# Shaping a nanobody interface against a DUF433 protein

The nanobody covers a varied surface on its target, a DUF433 domain-containing protein from Chloroflexota: an extended loop near the N-terminus, the short strands that follow it, and a neighboring helical face with aromatic and aliphatic side chains. All structures and binding effects described here are computed predictions, not experimental measurements.

Target sequence: MIPAAPTITIPLHTDEEGVIRVGKSRVRLEQIIHAYYLGETPEGIVDSFPSLTTSDVYAVVAYYLANRQAVDAYVRQRDEQVEQIIHEMQSNLTPEARDLRTRLRAYKDDQKKHQ

Starting nanobody: DVQLVESGGGLVQPGGSLRLSCAASGRRFIIGDAGWFRQAPGKAREFVVAINAFGNTQDAVSLEGRFTISRDNAKNTVYLQINSLRPEDTAVYYCASPRRFRLGPLQSEEDFAYWGQGTLVTVSS

Structure prediction before any mutation:
Amino acid sequence: MIPAAPTITIPLHTDEEGVIRVGKSRVRLEQIIHAYYLGETPEGIVDSFPSLTTSDVYAVVAYYLANRQAVDAYVRQRDEQVEQIIHEMQSNLTPEARDLRTRLRAYKDDQKKHQ
Amino acid sequence: DVQLVESGGGLVQPGGSLRLSCAASGRRFIIGDAGWFRQAPGKAREFVVAINAFGNTQDAVSLEGRFTISRDNAKNTVYLQINSLRPEDTAVYYCASPRRFRLGPLQSEEDFAYWGQGTLVTVSS
């Protein structure tokens, strides 16, 4: 007899800083989602994050596919938080370092136009 | 150790509304998935409503949508809004949370590891 639809425990938890982490590791949820979006298979993701089991990665991907919009919003918020931190760090750069960054951004923008 | 603390219970008239709050005591526990259960005198504790870490909800069909769960992650707080209160809603209301994220129904007590002590809601007849 097949049991009623069971609730599956996903190896995700939120740490005290509000970051969602995978299994017993320090790997963040957004790291898995980014790799998945770049086309890595769950097996390839395990190779990149050897502290995780194959079961962990498959469970996380399954959870993502069932909660796609909400997880995408979480990952976007995390990416924005990282960008804000980078911006604050760059605001403390020397004038020479700021000038270099400006030139590198202009280079990257020019590369996008010639793709 | 993790402690959930409910507040906002009290005496209300039939047809009224009440909002309950659930917060974690101590600063190291972030509420993920969460649910509300209730226990009327002499009855088994029963599922009311649940919300996952991302805001998706499940409710007990028999309660006709009068119970709405919500969350404010900035405050690490989960809420239960109770509308159109009836005398049969008189119960101790419990907040609960699983240890890990869940995929699937969040309606069974066995899915929840952390529980509050409860807050009493009394609806006068």

Residues are numbered sequentially along each chain, without an antibody numbering scheme. Of the nanobody's three binding loops, CDR1 lies by target Thr14 and Glu16, CDR2 faces the helical surface, and CDR3 runs along target Thr7 to His13. Every mutation is in the nanobody, and each mutant is compared with the parent sequence, the best design so far.

## The margins of CDR3 and CDR2

Ser108Asn changes a CDR3 serine that makes no lasting contact with the target. The predicted effect on binding is favorable, and Asn108 enters the parent sequence. The asparagine has no consistent partner either, so the contacts do not explain the gain.

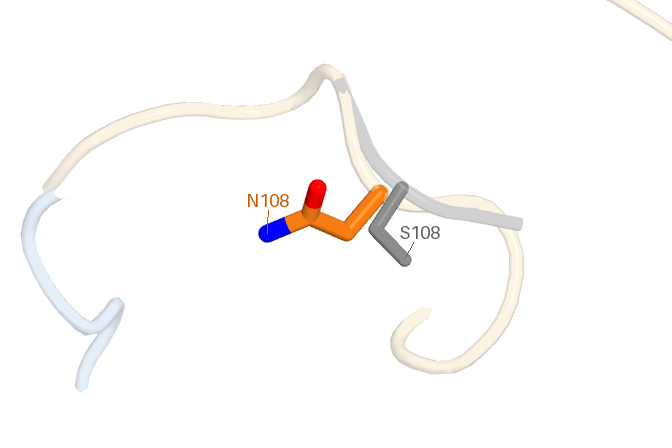
Ser108Asn, with the old side chain in gray and the new in orange; target residues, blue in close-ups, are too distant to be drawn here. The close-ups each come from a single predicted structure, whose polar contacts are dashed; the description keeps to bonds found in a majority of the models.

Ala53Leu enlarges a CDR2 residue that also has no regular target contact. Modelled affinity after this mutation is sharply reduced, and Ala53 stays. The mutant cannot be placed reliably on the target. Leucine may be too bulky for the space near target Thr14 and Ile20.

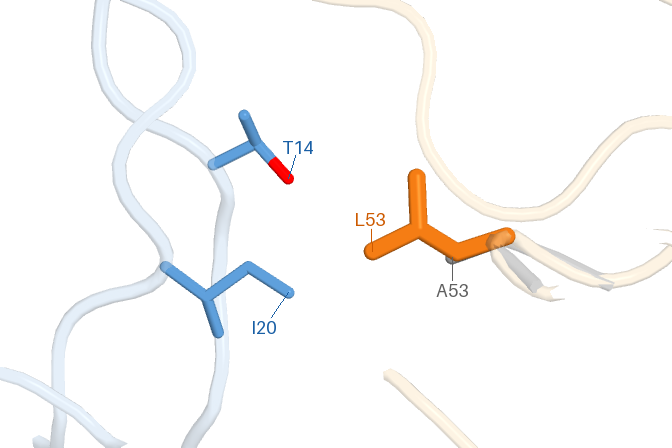
Ala53Leu laid onto the parent's pose, with target Thr14 and Ile20.

## Along the target's extended loop and strands

The next mutant combines Ile30Val and Arg102Ser. Ile30 rests against target Thr14 and Glu16, while Arg102 lies against target Thr7 and Thr9 and hydrogen-bonds to both. Predicted affinity goes down steeply, and the pair is discarded. No dependable binding mode emerges. Shortening both side chains may remove support from two loops at once, though neither mutation can be blamed individually.

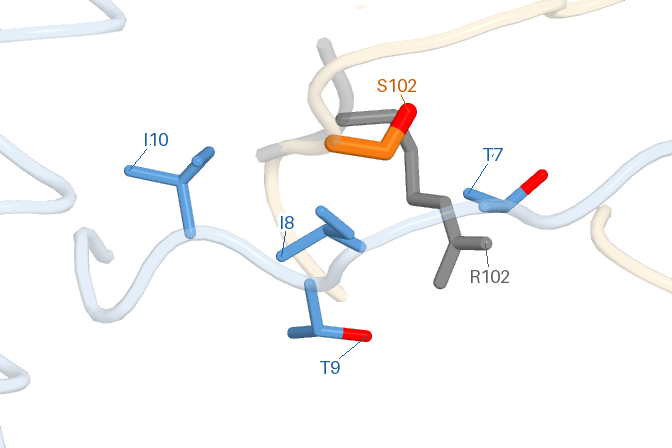
Arg102Ser beside target Thr7, Ile8, Thr9 and Ile10.

Arg100Gln replaces a CDR3 arginine that touches target Thr9 and His13 and hydrogen-bonds to the histidine. The computed effect on binding is favorable, so Gln100 joins Asn108 in the parent sequence. Glutamine keeps the Thr9 contact and gives up His13. A shorter, neutral side chain may be less costly to immobilize and remove from water, which could outweigh a lost hydrogen bond.

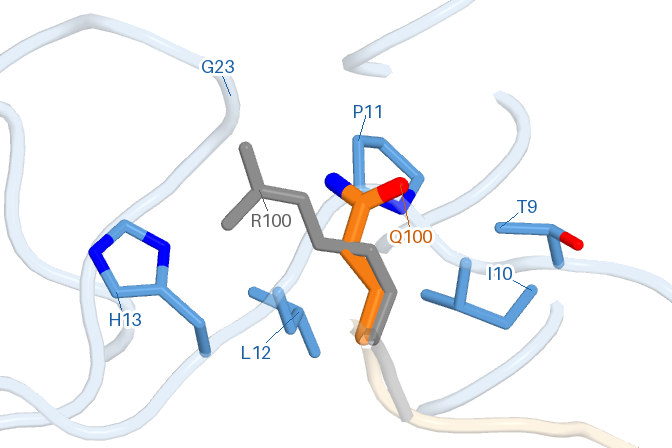
Arg100Gln with nearby target residues, including Thr9 and His13.

Ile30Arg comes together with Phe101Pro. Ile30 touches target Thr14 and Glu16. Phe101 forms backbone hydrogen bonds with target Ile10 and Leu12, and nestles among Leu12, His13, Ile20 and Tyr63. Expected affinity after the pair is greatly reduced, and the parent sequence stands.

Arg30 finds no stable partner. Pro101 still meets target Ile10, Leu12 and Tyr63, but loses the Leu12 hydrogen bond along with His13 and Ile20. Nanobody Phe54 also slips from target Ile20, Val71 and Tyr74 toward Asn67. Proline is a plausible cause, although this mutant does not isolate it.

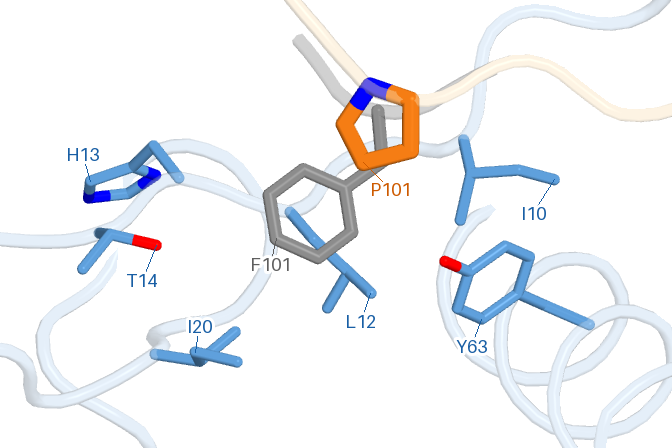
Phe101Pro among target Ile10, Leu12, His13, Ile20 and Tyr63.

## The helical face and its surroundings

Phe54Lys and Pro105Asp put charges at two nonpolar positions. Phe54 sits against target Ile20, Tyr63, Ala70, Val71 and Tyr74, and Pro105 against target Ala5 and Thr7. Predicted affinity falls a long way, and neither mutation is kept. The complex has no well-defined arrangement. Burying lysine in a hydrophobic patch is probably costly, and removing proline may also loosen CDR3.

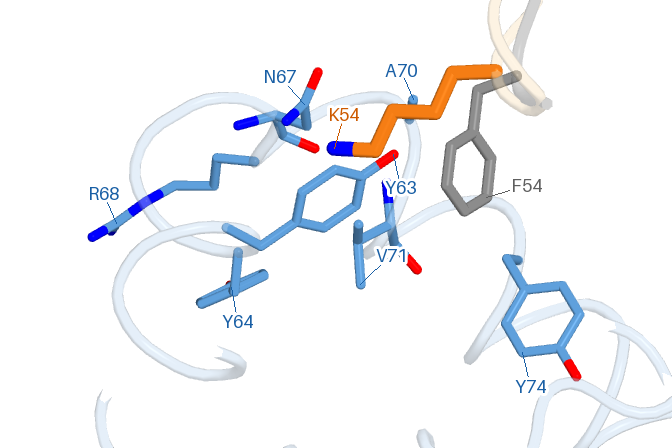
Phe54Lys laid onto the parent's pose, near target Tyr63, Ala70, Val71 and Tyr74.

Gly32Gln adds a side chain at a CDR1 position with no persistent target contact. Its modelled effect on binding is strongly detrimental, so glycine remains. With no trustworthy pose to inspect, the reason is uncertain, but the loop may need glycine's small size or backbone freedom.

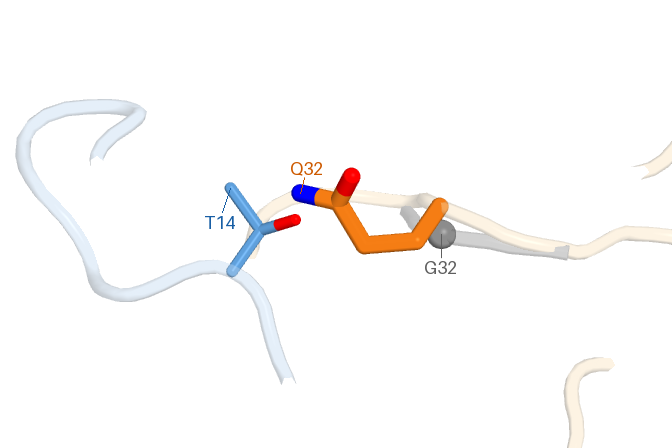
Gly32Gln superimposed on the parent's pose, with target Thr14.

Asn52Arg alters a CDR2 residue that only grazes target Tyr63 and Asn67. Predicted affinity after the change is reduced, and Asn52 is retained. Arginine makes no lasting contact, although nanobody Arg102 gains packing against target Thr9. The small asparagine may simply fit this edge better than a long, charged side chain.

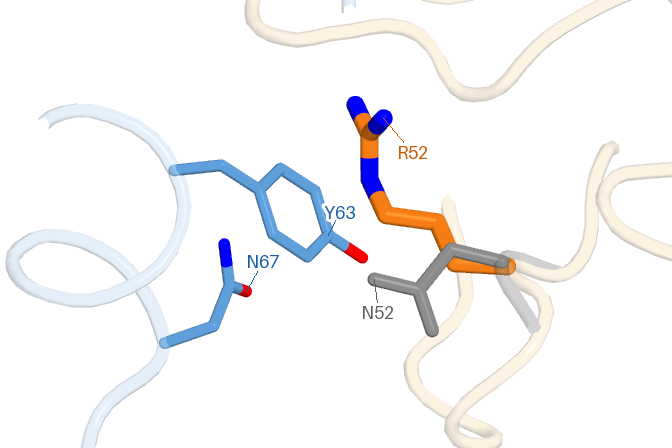
Asn52Arg beside target Tyr63 and Asn67.

## Where CDR3 meets the target backbone

Asn56Lys is paired with Phe101Leu. Asn56 brushes target Asn67, while Phe101 bonds to the target backbone and touches Leu12, His13, Ile20 and Tyr63. Computed affinity goes down sharply, and the parent sequence is unchanged. Lys56 has no regular partner. Leu101 preserves both backbone hydrogen bonds but packs only against target Leu12. This suggests that the aromatic ring's reach matters, though the lysine may share responsibility.

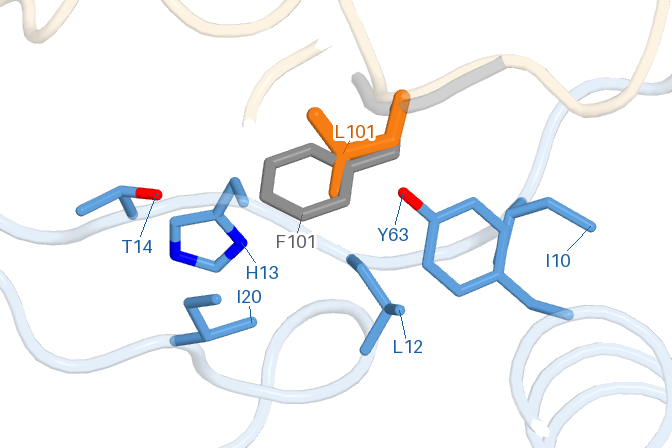
Phe101Leu with target Ile10, Leu12, His13, Ile20 and Tyr63.

Phe101Pro now appears alone, replacing the same ring and altering the backbone that pairs with target Ile10 and Leu12. The predicted effect on binding is severely detrimental, and Phe101 stays. The hydrogen bond to target Leu12 disappears, as do contacts with His13 and Ile20, and nanobody Phe54 loses target Ile20 and Tyr74. Proline has no backbone NH to donate and no projecting aromatic ring, which likely explains the local losses. The two phenylalanines also appear to seat together as one hydrophobic cluster.

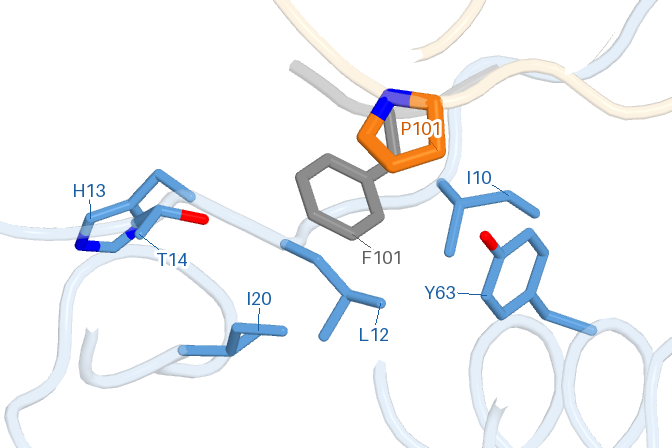
Phe101Pro near target Ile10, Leu12, His13, Ile20 and Tyr63.

Gly104Thr changes a CDR3 glycine in slight contact with target Pro6 and Thr7. Modelled affinity is much reduced, so the mutation is dropped. No convincing complex is predicted. A branched side chain could crowd the target loop or distort the backbone beside nanobody Leu103, which hydrogen-bonds to target Ile8.

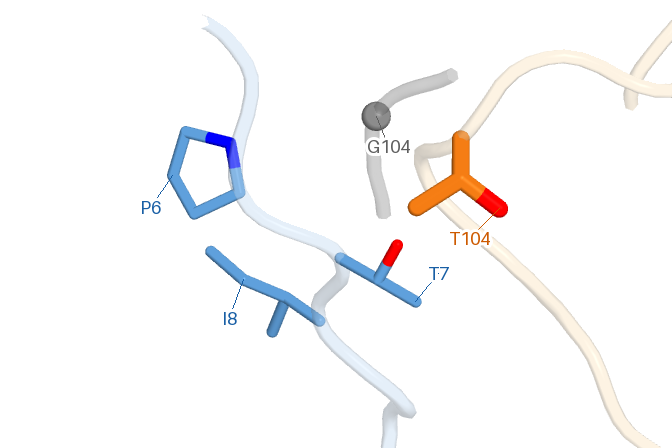
Gly104Thr alongside target Pro6, Thr7 and Ile8.

## The hydrophobic patch beneath CDR2

Arg28Tyr accompanies Phe54Glu. In the parent sequence, Arg28 only skims target Glu16, whereas Phe54 covers the patch formed by target Ile20 and the helical face. Predicted affinity drops steeply, and both mutations are set aside.

The nanobody shifts position, and Tyr28 has no consistent contact. Glu54 moves against target Asn67, Arg68 and Gln69, hydrogen-bonding to the backbone of the latter two, while nanobody Ile30 and Gln100 lose their packing. Glutamate probably prefers these polar surroundings, pulling the interface out of register.

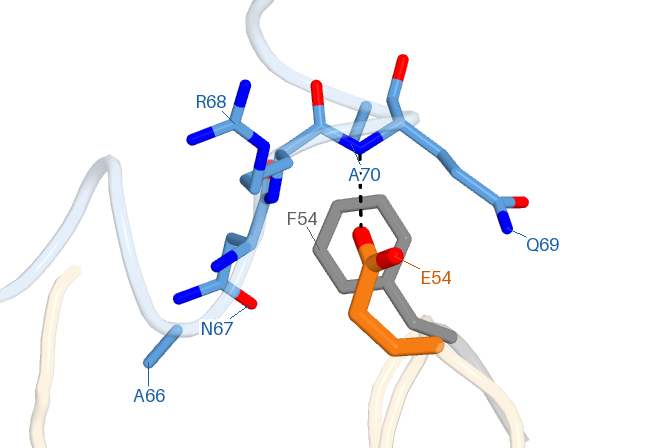
Phe54Glu with the parent laid onto the new pose, near target Asn67, Arg68 and Gln69.

Phe54His alone puts a different ring on that same patch. The computed effect on binding is strongly detrimental, and Phe54 is kept. The mutant has no reliable placement. Histidine is smaller and more polar than phenylalanine, so the patch seems to require hydrophobic bulk, beyond a flat shape.

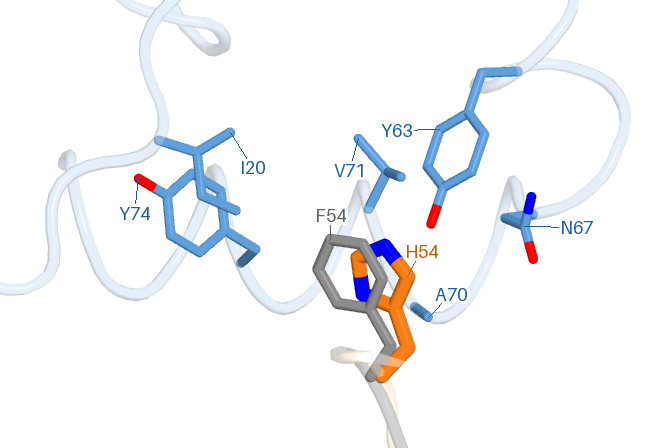
Phe54His laid onto the parent's pose, among target Ile20, Tyr63, Val71 and Tyr74.

## CDR1 and the target's acidic turn

Arg28Tyr and Ile30Tyr replace, respectively, a glancing contact with target Glu16 and packing against target Thr14 and Glu16. Expected affinity after these mutations is reduced, and neither is adopted. Tyr28 scarcely reaches Glu16, while Tyr30 keeps Thr14 and trades Glu16 for target Gly18. Less contact with this acidic turn, or less positive charge near it, may account for the decline.

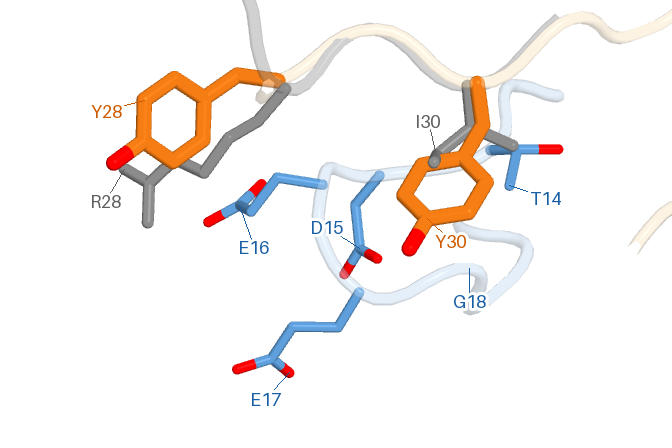
Arg28Tyr and Ile30Tyr beside target Thr14 through Gly18.

Ile30Arg returns, this time with Arg102Val. Ile30 lies against target Thr14 and Glu16, and Arg102 hydrogen-bonds to target Thr7 and Thr9. Predicted affinity goes up, and both mutations enter the parent sequence.

Arg30 touches target Thr14, Asp15 and Glu16, and Val102 rests against target Thr7. Nanobody Leu103 adds packing against target Ile8, while Asn108 now touches target Ala4 and hydrogen-bonds to the Ala5 backbone. Arginine plausibly complements the acidic turn. Valine favors an extended backbone more than the serine tried earlier does, and may help CDR3 settle along the target. Their separate contributions are unknown.

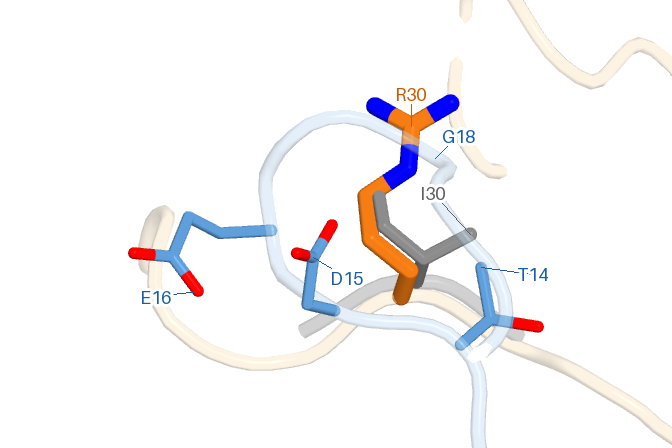
Ile30Arg with target Thr14, Asp15, Glu16 and Gly18.

## The aromatic center of the interface

Phe101Pro is tested in this updated parent sequence, where Phe101 still bonds to target Ile10 and Leu12 and reaches His13, Ile20 and Tyr63. The modelled effect on binding is again highly detrimental, and phenylalanine remains. The earlier losses recur, and nanobody Arg30 also parts from target Asp15. Gains at the edges apparently cannot compensate for a disrupted center.

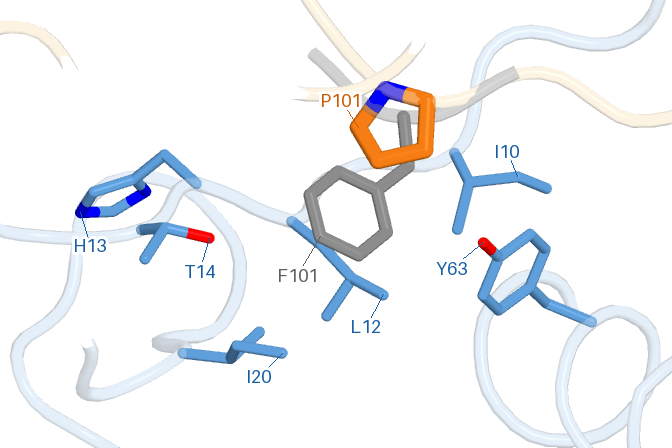
Phe101Pro surrounded by target Ile10, Leu12, His13, Ile20 and Tyr63.

Arg27Asn is combined with Phe54Lys. Arg27 makes marginal contact with target Glu16, and Phe54 occupies the hydrophobic patch. Predicted affinity after the pair is greatly reduced, leaving the parent sequence in place. No credible bound arrangement is found. The result fits the other polar replacements of Phe54, although a contribution from Asn27 cannot be excluded.

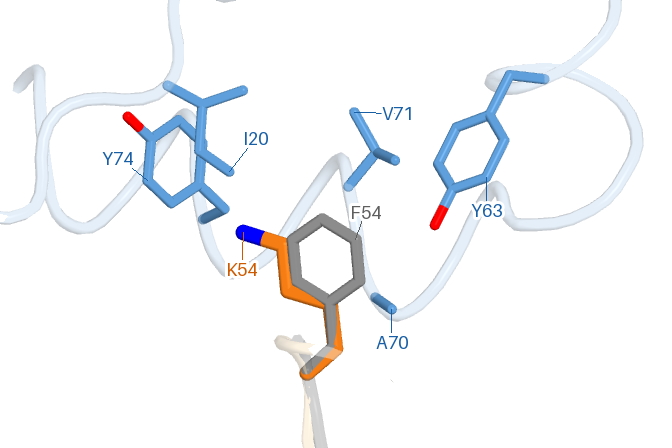
Phe54Lys overlaid on the parent's pose, with target Ile20, Tyr63, Ala70, Val71 and Tyr74.

## The whole interface

The best design carries Ile30Arg, Arg100Gln, Arg102Val and Ser108Asn. It is predicted to bind far better than the starting nanobody, and its interface is modelled with confidence.

Final nanobody: DVQLVESGGGLVQPGGSLRLSCAASGRRFRIGDAGWFRQAPGKAREFVVAINAFGNTQDAVSLEGRFTISRDNAKNTVYLQINSLRPEDTAVYYCASPRQFVLGPLQNEEDFAYWGQGTLVTVSS

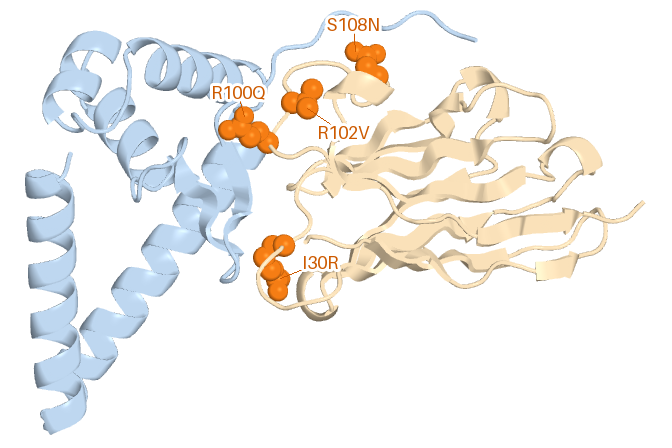
The final complex, with the target in pale blue, the nanobody in pale orange and side chains that differ from the start as orange spheres.

The predictions favor a binder built around Phe54 and Phe101, two large hydrophobic rings that share target Ile20 and Tyr63. Nanobody Phe101 and Leu103 also pair their backbones with target Ile8, Ile10 and Leu12, with the leucine adding nonpolar packing. Around this core, the favored choices are neutral amides at positions 100 and 108, and the combination of Arg30 by the acidic turn with a compact Val102.

The predictions disfavor polar or charged residues at position 54, loss of the ring or backbone NH at 101, and paired tyrosines at 28 and 30. They also favor keeping nanobody Gly32, Asn52, Ala53 and Gly104 small: these residues make little contact with the target, yet the larger replacement tried at each lowers predicted affinity.